# Mutating a nanobody against a NIPSNAP family protein

A helix-borne tryptophan stood out in the binding site on this target, a NIPSNAP family protein from Elizabethkingia. Near it lay two acidic residues, a strand carrying two phenylalanines, and a loop.

Target sequence: MVTEIIIYKLKENTEDIYWDAFIKKSLPAMKEWGINILNFGFSIENPLIFHLIRSFKSLEDRKRTLEEFYSSDEWRMGARTDIIESIESSKTTVFED

Starting nanobody: EVQLVESGGGLVQPGGSLRLSCVGSGRTSGIYSMGWYRQAPGQEPEFLARITVNDNTDYADSVKGRFTISRDLAKSTVYLQMDYLKPEDTAVYYCNALLYRRGEEAWGQGTQVTVSS

This is the structural model for those sequences.
């Protein structure tokens, strides 16, 4: 099993737009696609820092699943624009349990 | 900038049930957990239950097994299902939200629950 931690730094004043898109569109879509979400939220000390923690069966499972999800209409016609336009930078780490 | 409004309080007989609701509005992206407290006259406020945006829950021992907290993130709403109510549960029930800023929180104005024959 592999764990993925994503840390987003959001642009100033985008946290409400980001949260709305994430909760109403991204989160339901990821669940529908069978993506296992372990945790998410803003940093308690900084509301512009958002984390998303997911797990996958393997590195190959992660690659395939994310390619399919991010190519999907549920993502591209759903939350993509609001999510991507809110993000200033991102860091991702993936590790094996 | 976060406002909380409770509803669902009232008069109920011992052994009865009530469901409280608390709706958040304003900058609800700032909320990382919501919870319930109660206060009877002349008493300190008592923590009851709390739920995070990730559905992690915590309950006071005094209400475990009788009270259930739940939420709807899209509606910024938290619920408290209260079963097997006792006269000792009579109090004003307050909704609380903890904000993504250390030490910041929001409170509702409260809703009265009275358990009496």
């Amino acid at each position: 099993m592999v764990t993925e931690i994503i840390i987003y730094k959001l642009k100033e004043n985008t946290e409400d737009i980001y949260w709305d898109a994430f909760i109403k569109k991204s989160l339901p879509a990821m669940k529908e696609w069978g993506i296992n979400i372990l945790n998410f939220g803003f940093s308690i000390e900084n509301p512009l820092i958002f984390h998303l923690i997911r797990s996958f069966k393997s590195l190959e499972d992660r690659k395939r699943t994310l390619e399919e999800f991010y190519s999907s209409d549920e993502w591209r016609m759903g939350a993509r624009t609001d999510i991507i336009e809110s993000i200033e930078s991102s860091k991702t780490t993936v590790f094996e349990d | 900038e976060v406002q909380l409004v409770e509803s669902g309080g009232g008069l109920v007989q011992p052994g009865g049930s009530l469901r409280l609701s608390c709706v958040g509005s304003g900058r609800t992206s700032g909320i990382y957990s919501m919870g319930w407290y109660r206060q009877a006259p002349g008493q300190e406020p008592e923590f009851l239950a709390r739920i995070t945006v990730n559905d992690n829950t915590d309950y006071a021992d005094s209400v475990k097994g009788r009270f259930t907290i739940s939420r709807d993130l899209a509606k910024s709403t938290v619920y408290l299902q209260m079963d097997y109510l006792k006269p000792e549960d009579t109090a004003v029930y307050y909704c609380n939200a903890l904000l993504y800023r250390r030490g910041e929180e929001a409170w509702g104005q409260g809703t009265q629950v009275t358990v009496s024959s």

All structures and binding outcomes described here were computed, and none was measured. Residues are numbered sequentially along each chain, not by an antibody scheme.

In the starting model, the nanobody's CDR1 faced the helix: R27 formed salt bridges with target E15 and D16, and S29 met target D16 and the tryptophan, W19. In CDR2, V53 lay against target W19 and F40, while N54 hydrogen-bonded to the strand. In CDR3, Y100 stretched along target F42, S43 and I44.

1. Relative to the starting nanobody, G to L at position 30 was predicted to favor complex formation. Neither residue kept a steady contact with the target, so contacts did not explain the gain. Leucine allows fewer backbone shapes than glycine and may have steadied CDR1. This mutant became the running best.

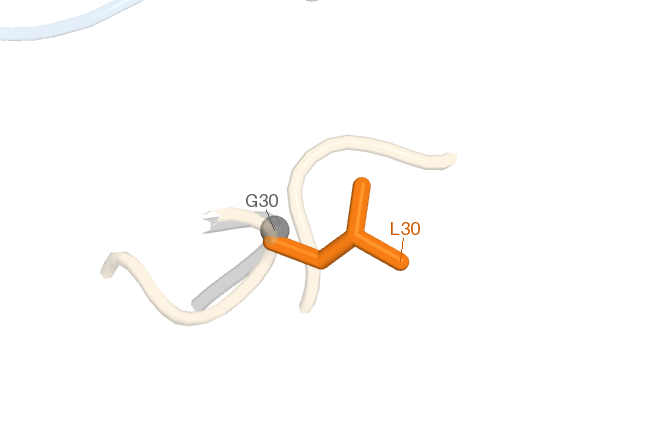
G to L at position 30, with the old side chain gray and the new one orange; target residues, blue in the close-ups, are too distant to appear here. Only one of the repeated predictions is pictured each time, with dashes for its possible hydrogen bonds; the discussion ignores those that don't recur across predictions.

2. With V to Y at position 53, affinity was estimated to be far lower than that of the running best. Valine had rested against target W19 and F40, whereas the mutant could not be placed reliably on the target. A compact nonpolar side chain suits a space beside two aromatic rings, and tyrosine was probably too large for it. V53 stayed.

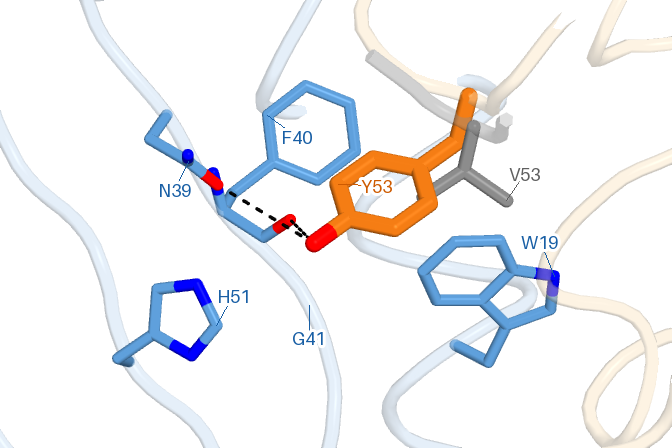
V to Y at position 53, with target W19, N39, F40, G41 and H51.

3. Here N to D at position 54, together with R to N at position 102, sharply lowered predicted binding. N54 had hydrogen-bonded to target N39 and the backbone of F40, while R102 in CDR3 only grazed target I44. The mutant had no dependable binding orientation. Aspartate lacks asparagine's side-chain hydrogen-bond donor and adds a charge, which may have spoiled the fit to the strand, although the two mutations were not separated. Both were dropped.

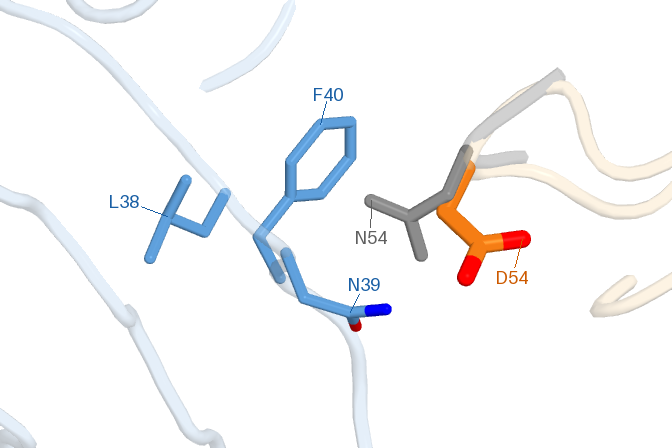
N to D at position 54, overlaid on the earlier pose, with target L38, N39 and F40.

4. With T to P at position 28 and T to D at position 52, computed binding went up. Proline brushed target W19 as lightly as threonine had, and position 52 in CDR2 made no lasting target contact before or after. The contacts gave no explanation, though either mutation might have helped shape its loop. Both entered the running best.

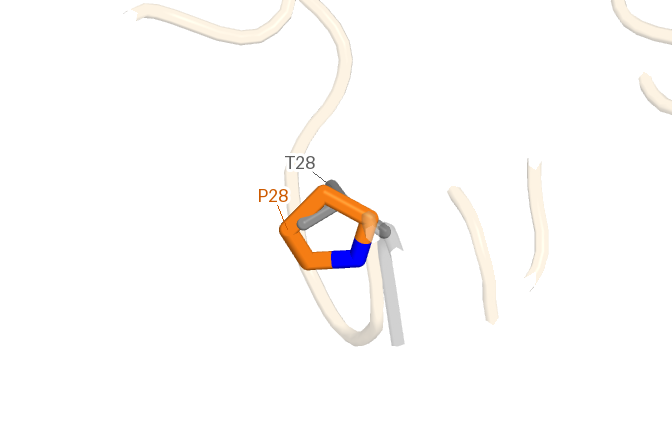
T to P at position 28, with no target residue near enough to draw.

5. Relative to the running best, S to N at position 29 plus V to P at position 53 seemed to strongly disfavor complex formation in the model. S29 had hydrogen-bonded to target D16 and nestled against D16 and W19, but asparagine kept only the W19 contact. Proline at position 53 still touched target F40 and lost W19. Either loss could have loosened the hold on the helix, and neither mutation was kept.

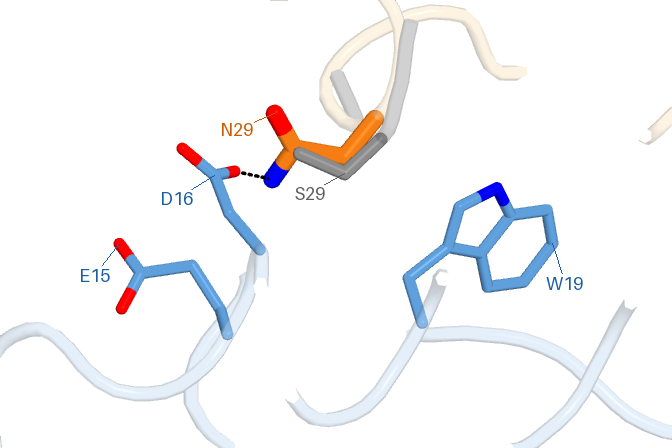
S to N at position 29, with target E15, D16 and W19.

6. For R to K at position 101, estimated affinity was close to that of the running best. Arginine in this CDR3 position had only skimmed target I44. The lysine mutant formed a main-chain hydrogen bond with that residue and touched target P47, but these additions at the edge of the site apparently brought no net benefit. R101 stayed.

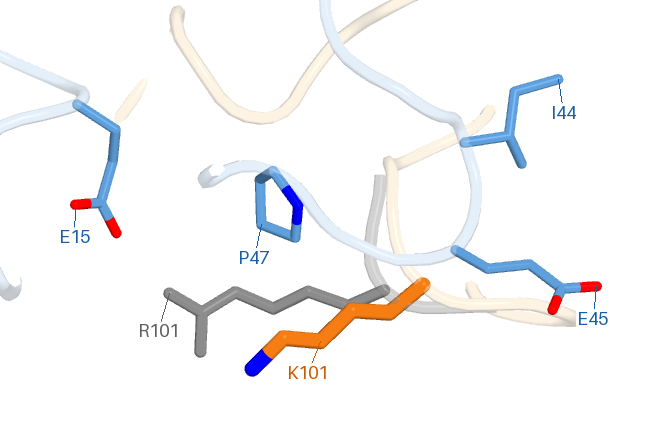
R to K at position 101, with target E15, I44, E45 and P47.

7. Here L to F at position 99 kept predicted binding steady. Neither side chain engaged the target consistently. The neighboring CDR3 residue, Y100, gained a main-chain hydrogen bond with target E45, to no evident advantage. The running best was unchanged.

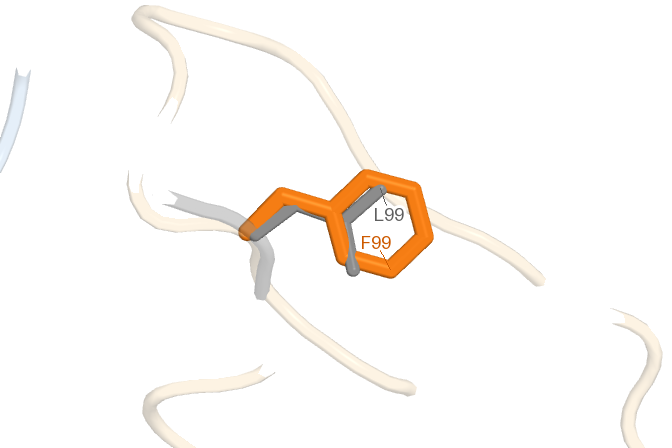
L to F at position 99, with no target residue within drawing range.

8. With Y to R at position 32, modelled binding stayed put. Both versions of this CDR1 residue leaned on target I44, although the nanobody's Y100 lost its own contact there. Arginine's long hydrocarbon stem may have stood in for the ring, or the contact may have mattered little. The mutation was not carried forward.

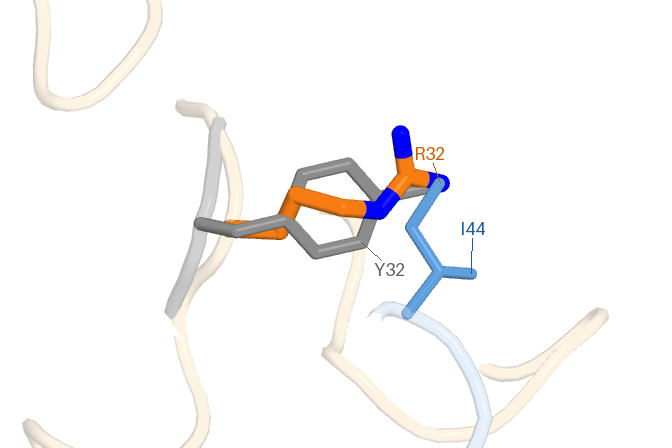
Y to R at position 32, beside target I44.

9. The next mutant combined Y to N at position 32, T to I at position 57, L to E at position 98 and Y to W at position 100, and relative to the running best it was predicted to favor complex formation. Y100 had hydrogen-bonded to the backbone of target F42 and lain along F42, S43 and I44. Tryptophan gave up that bond and settled against target W19, G41 and F42. Position 32 let go of target I44, framework residue L73 lost target F40, and positions 57 and 98 had no steady target contact in either form. A larger ring spanning helix and strand plausibly outweighed the losses, but no mutant isolated its effect. All four mutations joined the running best.

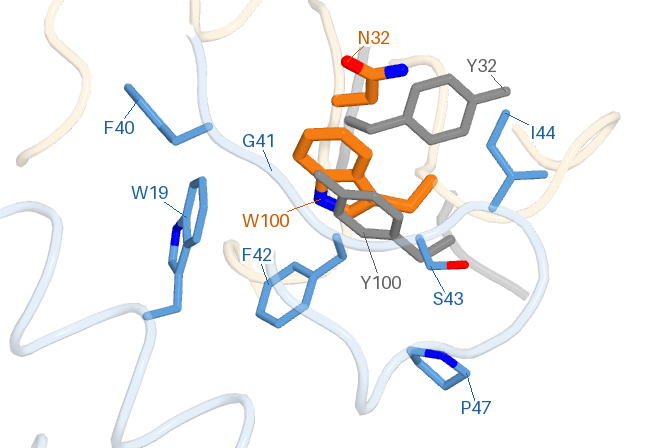
Y to W at position 100 and Y to N at position 32, with target residues including W19, G41, F42 and I44.

10. With S to T at position 29, affinity was estimated to be far below that of the running best. Threonine preserved serine's hydrogen bond to target D16 and its contacts with D16 and W19. The difference appeared at the nanobody's W100, which lost target W19 and G41 and touched P47 instead. The extra methyl group may have crowded a tight spot and displaced the ring, so that even a conservative mutation disturbed another loop. S29 stayed.

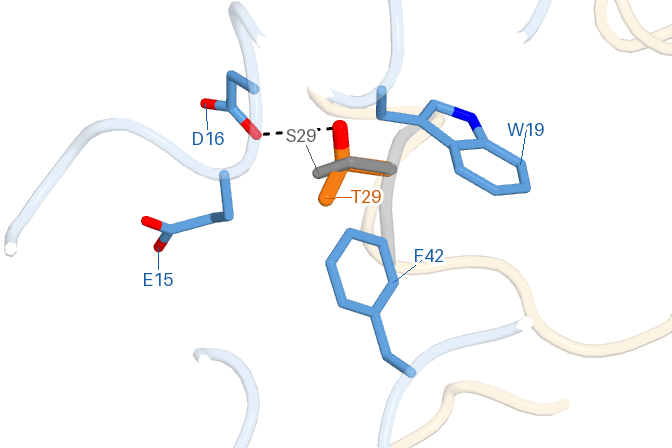
S to T at position 29, with target E15, D16, W19 and F42.

11. Here L to F at position 99, tried again on the newer running best, raised predicted binding and was kept. The position still made no steady target contact, so contacts did not account for the result. Now flanked by E98 and W100, phenylalanine may have supported CDR3 differently than in mutant 7. A mutation that was neutral in one sequence had become useful in another.

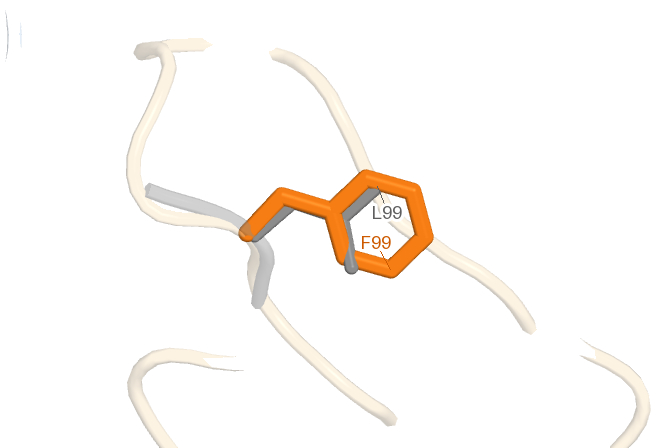
L to F at position 99, with no target residue close enough to show.

12. With S to P at position 29, I to L at position 31, N to S at position 54 and R to N at position 101, computed binding went down steeply. No convincing complex emerged. I31 and R101 had only grazed target W19 and I44, respectively, whereas S29 and N54 had supplied hydrogen bonds to the helix and strand. Proline has no hydroxyl and serine has less reach than asparagine, making those two mutations the likelier causes. The set was discarded.

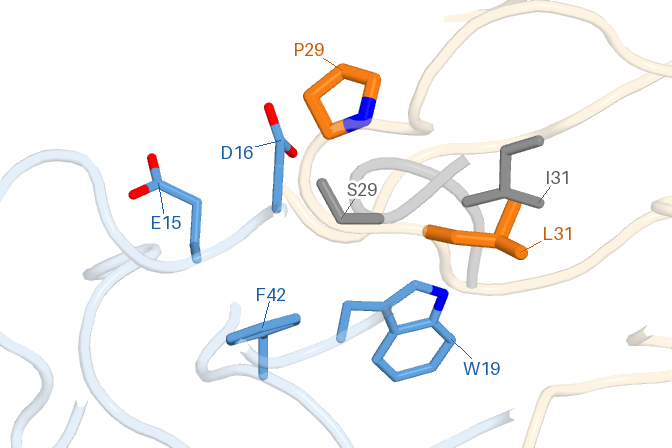
S to P at position 29 and I to L at position 31, overlaid on the earlier pose, with target E15, D16, W19 and F42.

13. Relative to the running best, R to G at position 27, P to S at position 28, V to M at position 53 and R to L at position 102 were together predicted to strongly disfavor complex formation. The mutant's placement was uncertain. Glycine could not replace R27's salt bridges to target E15 and D16, and methionine may have fitted poorly against target W19 and F40. P28's light touch on target W19 and R102's contact with target I44 were also at stake, so no single cause could be assigned. None was kept.

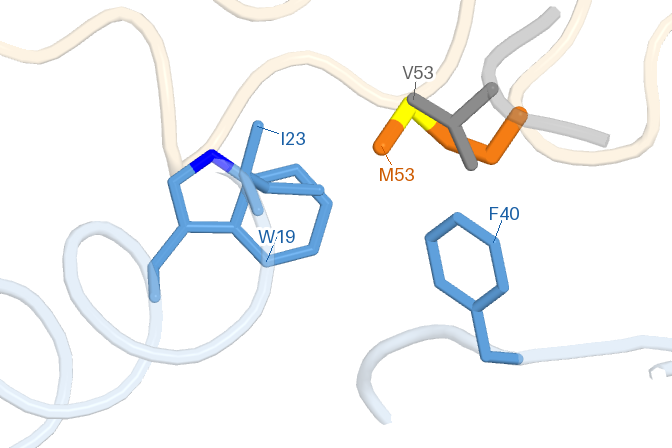
V to M at position 53, overlaid on the earlier pose, with target W19, I23 and F40.

14. For P to R at position 28, estimated affinity was much lower than that of the running best. Proline had scarcely reached target W19. Arginine contacted target D16, W19 and F42, forming a salt bridge with D16 and a main-chain hydrogen bond with F42, but the nanobody now sat differently on the target. These attractive local contacts probably came at the expense of a better overall arrangement. P28 stayed.

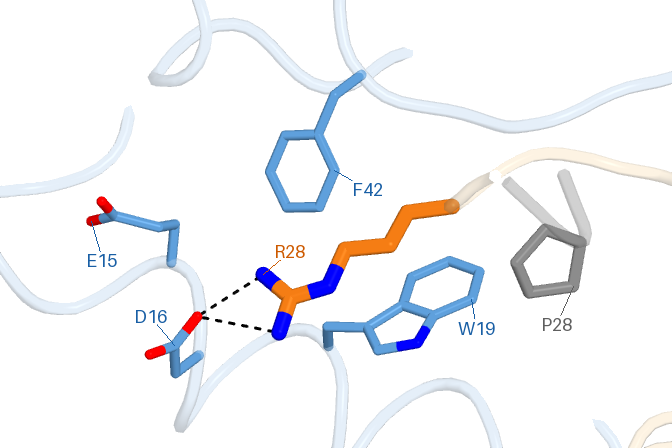
P to R at position 28, with the old nanobody overlaid on the new pose beside target E15, D16, W19 and F42.

15. Here S to G at position 29 with N to D at position 54 greatly lowered predicted binding and left no reliable pose. Glycine removed the hydroxyl suited to bonding with target D16, while aspartate replaced the amide that had met target N39 and F40. As in mutant 12, altering both polar anchors probably weakened the hold on helix, strand or both. The running best was retained.

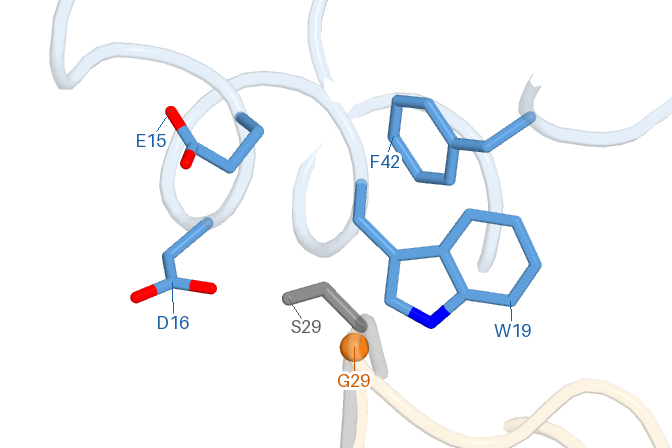
S to G at position 29, overlaid on the earlier pose, with target E15, D16, W19 and F42.

16. With R to W at position 27, P to M at position 28, S to D at position 29 and N to Y at position 54, modelled binding fell a long way. The complex could not be predicted with confidence. CDR1 lost a positive charge and gained a negative one where it had faced target E15 and D16, inviting repulsion. A bulky ring also replaced the amide bonded to the target strand. Any of these could have contributed, and all four mutations were dropped.

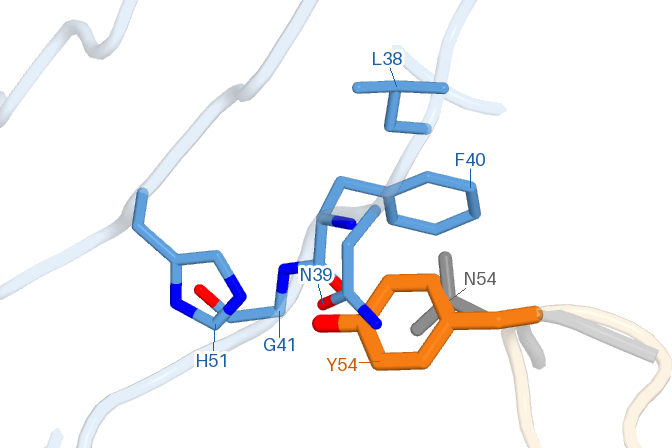
N to Y at position 54, overlaid on the earlier pose, with target L38, N39, F40, G41 and H51.

17. Relative to the running best, R to K at position 101 was again predicted to leave complex formation about the same. This time both residues merely brushed target I44, consistent with a peripheral position that accepted either positive side chain. R101 stayed.

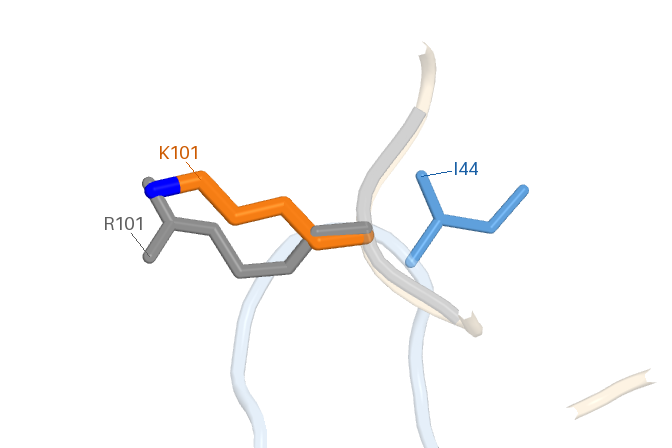
R to K at position 101, beside target I44.

The best design overall was mutant 11, with a confidently modelled interface and far better predicted binding than the starting nanobody. Its new residues were P28, L30, N32, D52, I57, E98, F99 and W100.

Final nanobody: EVQLVESGGGLVQPGGSLRLSCVGSGRPSLINSMGWYRQAPGQEPEFLARIDVNDNIDYADSVKGRFTISRDLAKSTVYLQMDYLKPEDTAVYYCNAEFWRRGEEAWGQGTQVTVSS

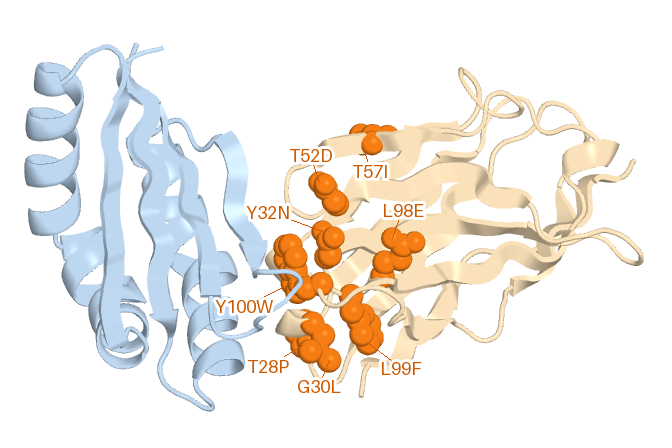
The final complex, with the target pale blue, the nanobody pale orange and the side chains that differ from the start as orange spheres.

The predictions favored a binder that surrounded target W19 and held polar groups on either side. On the helix, that meant a positive R27 facing target E15 and D16, and a small, hydrogen-bonding S29, for which even threonine was a poor substitute. Toward the strand, it meant a compact nonpolar V53 against target W19 and F40, and a neutral amide at position 54 bonding to target N39 and the F40 backbone. A large aromatic W100 reached target W19, G41 and F42, while L73 and R102 added contacts with target I23 and I44, respectively. The evidence for R27, N54 and W100 came only from combined mutations.

The predictions argued against a bulky ring at position 53, arginine at position 28, and mutants that replaced R27, S29 or N54. They also favored some residues with no steady target contact, namely L30 and, in the later sequence, F99, whereas extra contacts alone did not reliably improve predicted binding.